# Reading a minibinder's interface with an Aeropyrum CopG domain protein

The starting design is a 63-residue minibinder that lays a strand and two helices against its target, a ribbon-helix-helix CopG domain-containing protein from Aeropyrum.

Target sequence: MAKRRFGVSIPEDLAQRLDEASRRLGVERSRLVEKAVEALLEDYRHLLTRHSCSGIIIVSCPPRGEAEIATAVEKFRDIVAARLHSHTTGRCIEAIIVEGDSMRIAMLHRQLESVGCGARYISMPLHP

Starting design: RRRRRVYIEIYSPSMSASQVIEYLRQLRRAFDSGPAVSDDYLRAAFRELFRAVAAGDVVITRQ

Target residues are always labelled as such; all others belong to the binder. Y7 and E9 pair backbone to backbone with target H85 and R83, extending a sheet, and Y11 and S12 continue the pairing at target A81. The helices cover a hydrophobic face that includes target I56, I58, L84 and I97. Structures and binding effects here are computed predictions, presumably sensible but never measured.

Each variant makes one replacement in the incumbent, the best design so far.

## The helices and the target's tail

Problem: What does L49→F do in the second helix?

Solution: Predicted binding is essentially unchanged. Leucine has no stable contact, whereas phenylalanine reaches target L84, E94 and A95. New contacts alone do not guarantee a gain, and the starting design stays.

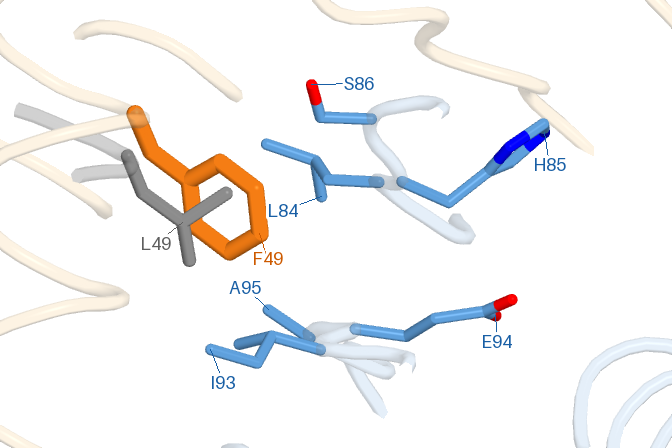
L49→F near target L84, E94 and A95, with the old side chain gray, the new one orange and target residues blue. Dashes in these pictures mark polar contacts in a single prediction; the description keeps to bonds found in a majority of the models.

Problem: How does Q26→R fare in the first helix?

Solution: It improves predicted binding. Glutamine rests against target M124. Arginine keeps that contact, reaches target P128 and hydrogen bonds to the backbone of target P125 and L126. Its length and hydrogen bond donors probably suit the carbonyls of this tail. This variant becomes the incumbent.

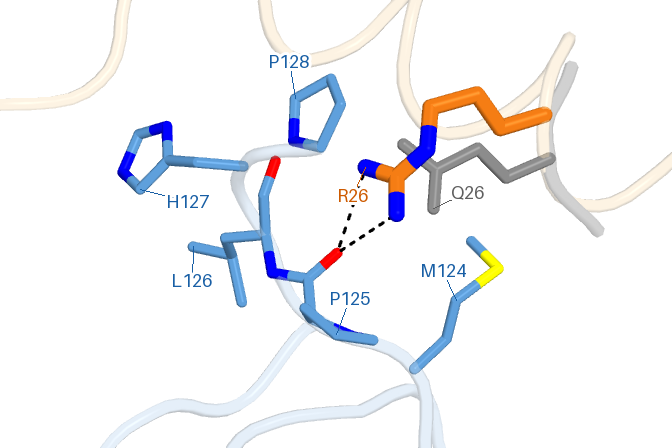
Q26→R beside target M124 through P128.

## The strand and the chain ends

Problem: What follows from Y7→T in the strand?

Solution: Predicted binding holds steady, so Y7 stays. Threonine gives up the ring's contact with target H87 but still pairs with and lies against target H85, suggesting that the ring is dispensable.

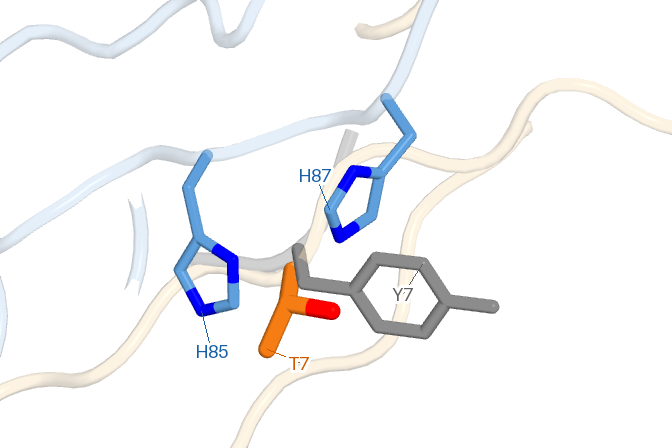
Y7→T with target H85 and H87.

Problem: Does I8→V, next along the strand, make a difference?

Solution: Hardly any to predicted binding, and I8 remains. Both side chains are branched, suit a strand and touch target L84, so isoleucine's extra carbon seems to add little.

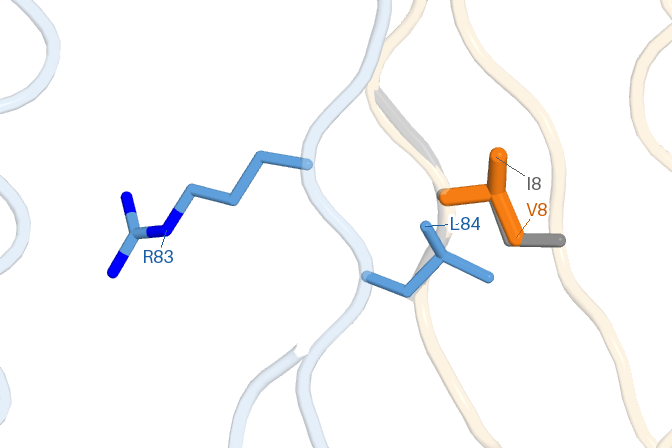
I8→V with target R83 and L84.

Problem: What happens when E9→D shortens the strand's acidic side chain?

Solution: Predicted binding is about the same. Aspartate loses the salt bridge and packing with target R83, while keeping the backbone pairing there and a hydrogen bond to target H85. E9 stays, though its salt bridge appears optional.

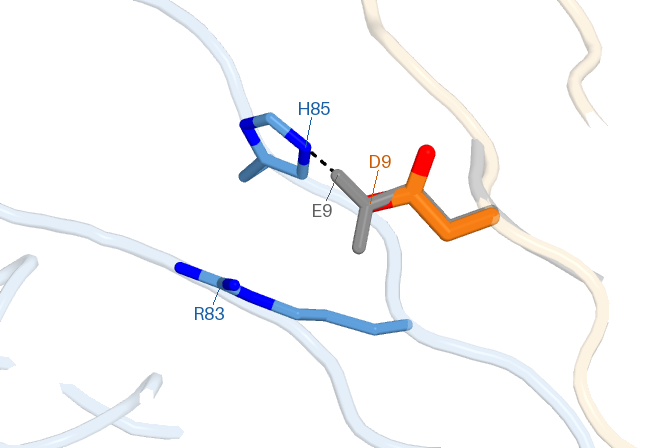
E9→D with target R83 and H85.

Problem: How does R2→Y affect the design from its opening loop?

Solution: It leaves predicted binding largely unchanged and is not kept. Neither side chain settles against the target, which may be why trading a charge for a ring matters little.

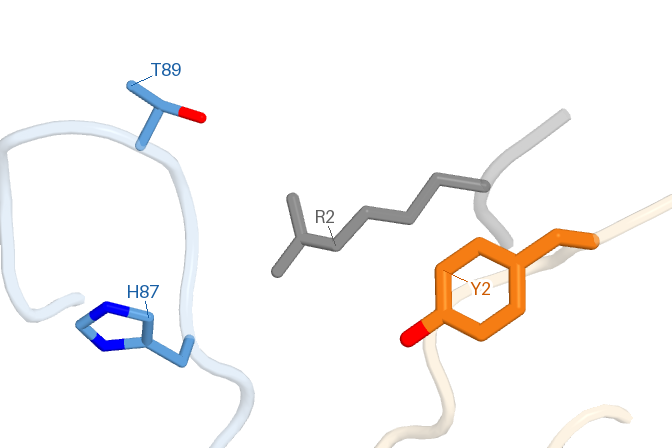
R2→Y near target H87 and T89.

Problem: What if E9→A removes the strand's acid altogether?

Solution: Predicted binding barely moves, and the incumbent stands. The side chain's interactions with target R83 and H85 vanish, but backbone pairing with target R83 survives. That pairing is probably what this position chiefly supplies.

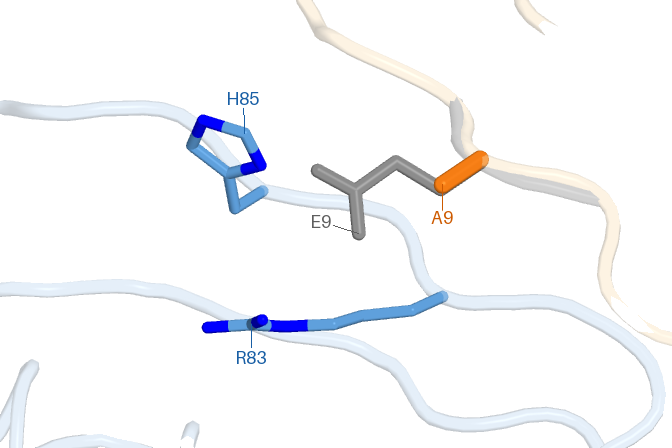
E9→A with target R83 and H85.

Problem: What does the strand replacement Y7→P do?

Solution: Predicted binding is reduced, so Y7 is retained. Proline has no backbone NH to donate and only grazes target H85 and S86. The pairing slips by two residues: E9 now partners target H85 instead of target R83, which passes to Y11. Since threonine is tolerated here, the likely cause is the disturbed backbone rather than the missing ring.

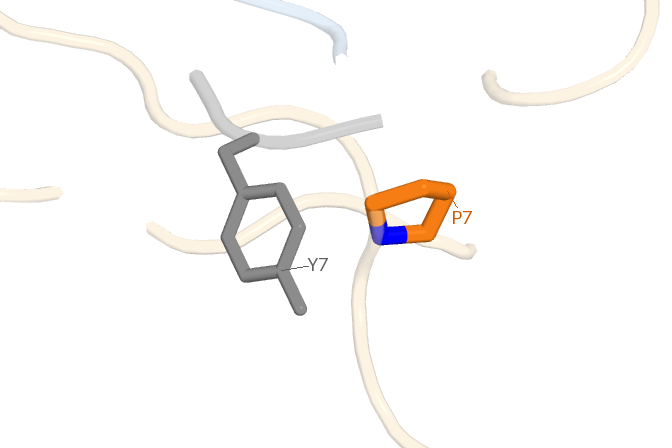
Y7→P, with the old binder laid onto the new pose.

Problem: How does R2→I play out in the opening loop?

Solution: There is no clear change in predicted binding. Isoleucine, like arginine and tyrosine, finds no lasting partner on the target, and R2 stays.

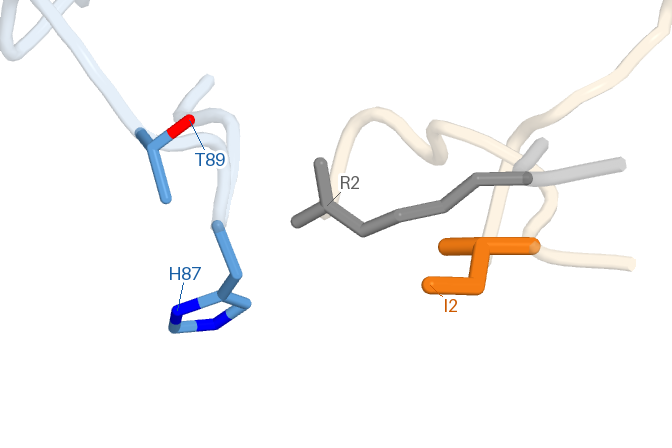
R2→I near target H87 and T89.

Problem: What comes of Q63→E at the binder's C terminus?

Solution: Predicted binding stays level, and the replacement is dropped. Glutamine only brushes target R77 in the incumbent. Glutamate could in principle pair with that arginine but holds no contact, perhaps because the chain end is mobile.

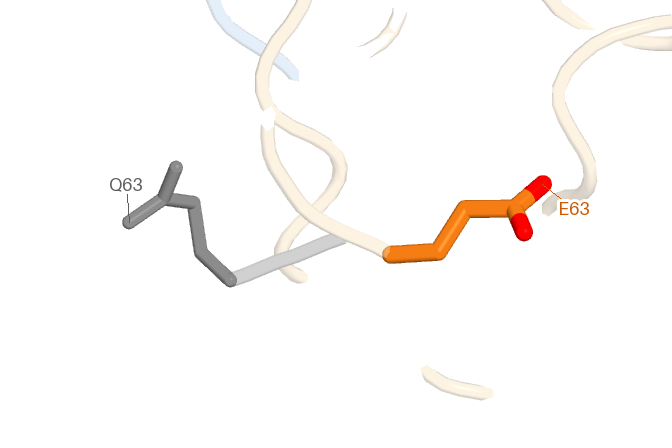
Q63→E, with the old binder overlaid on the new pose.

## The hydrophobic face and its borders

Problem: What is the effect of A45→P in the second helix?

Solution: Predicted binding is much as before. Both residues sit against target I93, and the variant adds a salt bridge between D39 and target R120. Proline often disrupts helices, and the contacts do not explain its tolerance here. A45 remains.

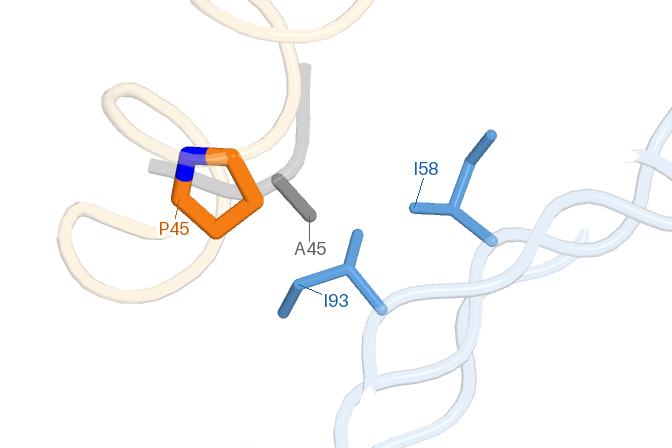
A45→P with target I58 and I93.

Problem: How does L24→F fare in the first helix?

Solution: The variant roughly matches the incumbent in predicted binding and is set aside. Leucine touches target L84, and the ring adds target I56 and A95. Meanwhile R5, V6 and M15 lose contacts, possibly offsetting the extra packing.

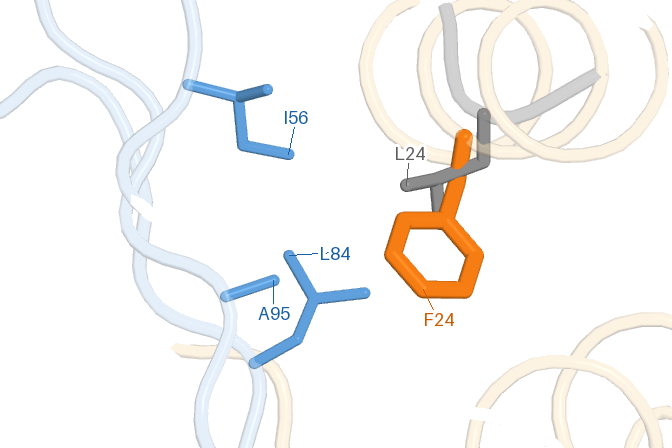
L24→F with target I56, L84 and A95.

Problem: Does R5→Q, just before the strand, change anything?

Solution: Predicted binding is effectively unchanged, and R5 stays. Either residue hydrogen bonds to target S86 through its backbone, an interaction that needs no particular side chain charge.

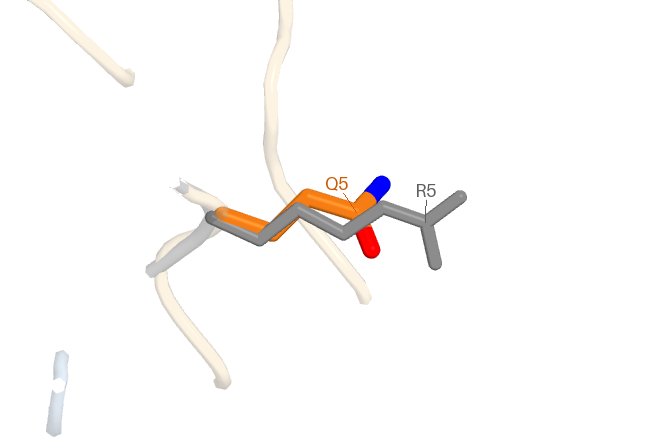
R5→Q, with the old binder superimposed on the new pose.

Problem: What does L42→F bring to the second helix?

Solution: Predicted binding remains similar. Leucine meets target I58 and R120, while phenylalanine keeps the former and trades the latter for target S60, G118 and A119. This looks like an even exchange, and L42 is retained.

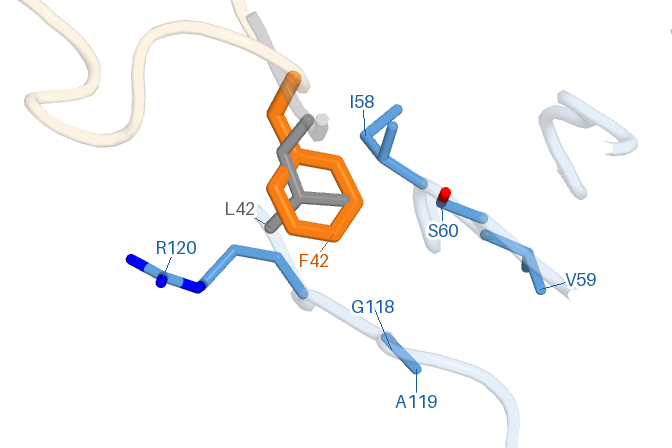
L42→F with target I58, S60, G118, A119 and R120.

Problem: What does L49→W do in the same helix?

Solution: Predicted binding is improved. Leucine only skims target L84 and A95, whereas tryptophan lies against both. Elsewhere, V20 gains contact with target I97 and Y41 with target I93, though some other contacts lapse.

Phenylalanine reached this patch without benefit, so merely touching it seems insufficient. The larger indole may fill the space better, although phenylalanine was tested before R26 was present. W49 joins R26 in the new incumbent.

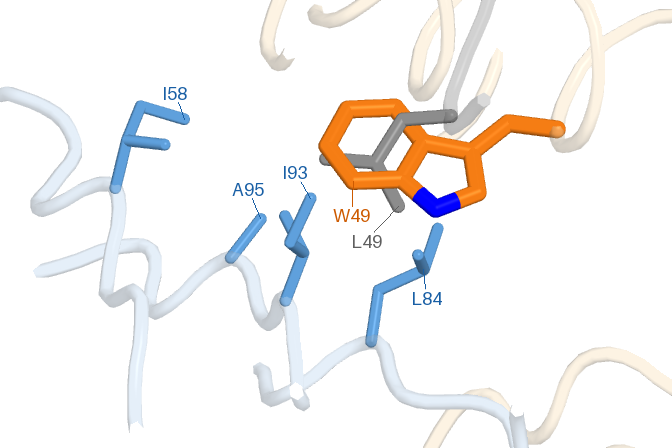
L49→W with target I58, L84, I93 and A95.

## The sheet edge and the helical surfaces

Problem: With W49 in place, how does Y7→T behave in the strand?

Solution: Predicted binding is again about unchanged, and Y7 stays. Both residues keep the backbone pairing and packing with target H85, supporting the idea that the backbone matters most here.

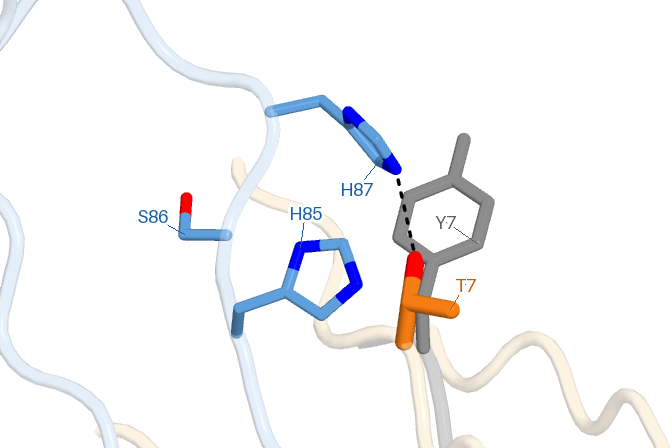
Y7→T with target H85, S86 and H87.

Problem: What happens when A55→D adds a charge to the second helix?

Solution: Little happens to predicted binding, and A55 remains. Neither residue engages the target steadily, so the charge presumably has nothing there to attract or repel.

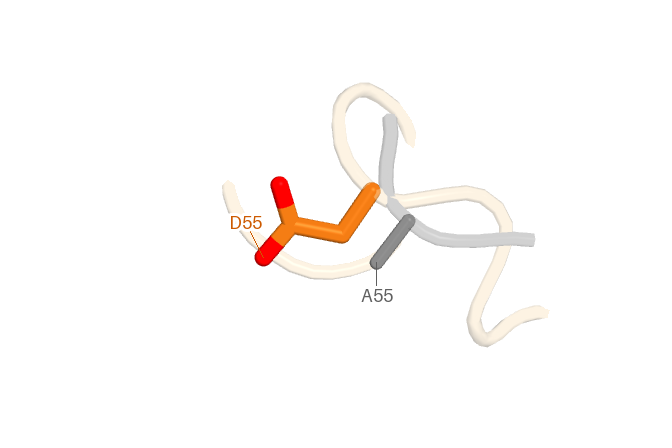
A55→D in the binder.

Problem: How does A30→I fare in the first helix?

Solution: It makes no real difference to predicted binding and is not adopted. Isoleucine reaches target M124, which alanine does not. Y23, R26 and L27 already contact that methionine, perhaps leaving little to gain.

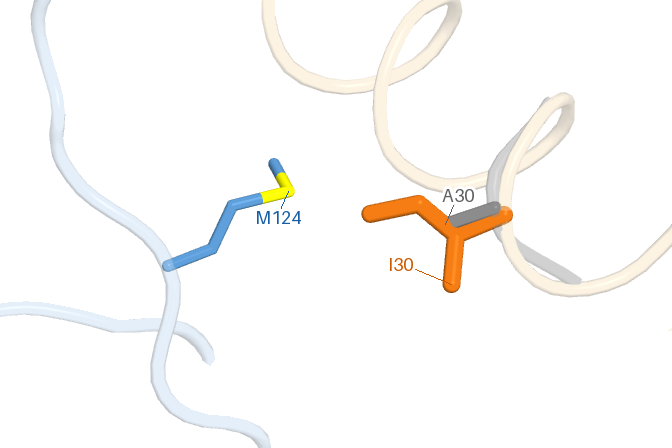
A30→I near target M124, with the old binder laid onto the new pose.

Problem: What results from Y23→L in the same helix?

Solution: Predicted binding is nearly unchanged, so Y23 stays. Leucine still touches target I97 and L126 but loses target I56 and M124, including the hydrogen bond to the latter's backbone. R26 also loses part of its hold on the tail. New packing by L27 and W49 may compensate, but the contacts do not settle this.

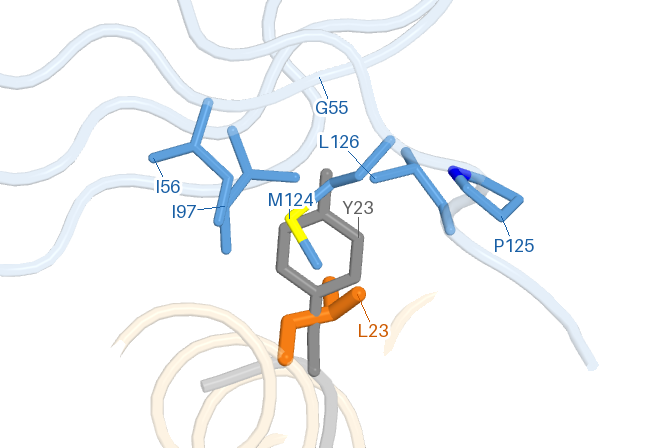
Y23→L with target I56, I97, M124 and L126.

## The whole interface

The best design carries Q26→R and L49→W. Its predicted binding is improved over the start, and its interface is modelled with confidence.

Final design: RRRRRVYIEIYSPSMSASQVIEYLRRLRRAFDSGPAVSDDYLRAAFREWFRAVAAGDVVITRQ

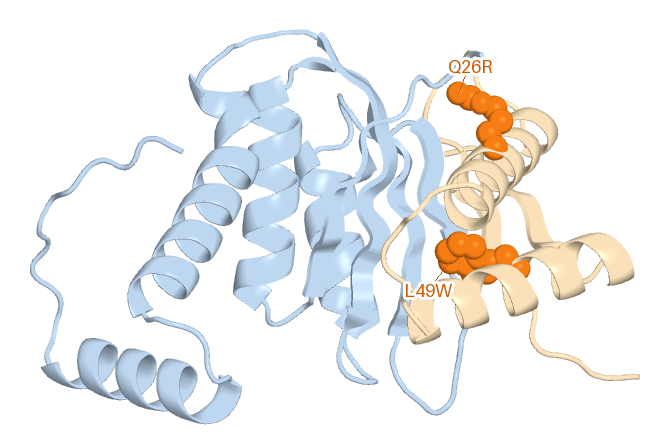
The final complex, with the target pale blue, the binder pale orange and the changed side chains R26 and W49 as orange spheres.

The predictions favor a binder that pairs its backbone with target A81, R83 and H85 through positions 7, 9, 11 and 12. Smaller side chains are individually tolerated at 7, 8 and 9, but proline at 7 is best avoided.

On the hydrophobic face, the favored design uses aliphatic or aromatic residues at 20, 23, 27, 41 and 42, with tryptophan at 49 against target L84 and A95. At 26, the predictions favor arginine, a long hydrogen bond donor that reaches the backbone of the target's tail. They give little reason to add bulk at 24, 30 or 42, or to rework the peripheral positions 2, 55 and 63.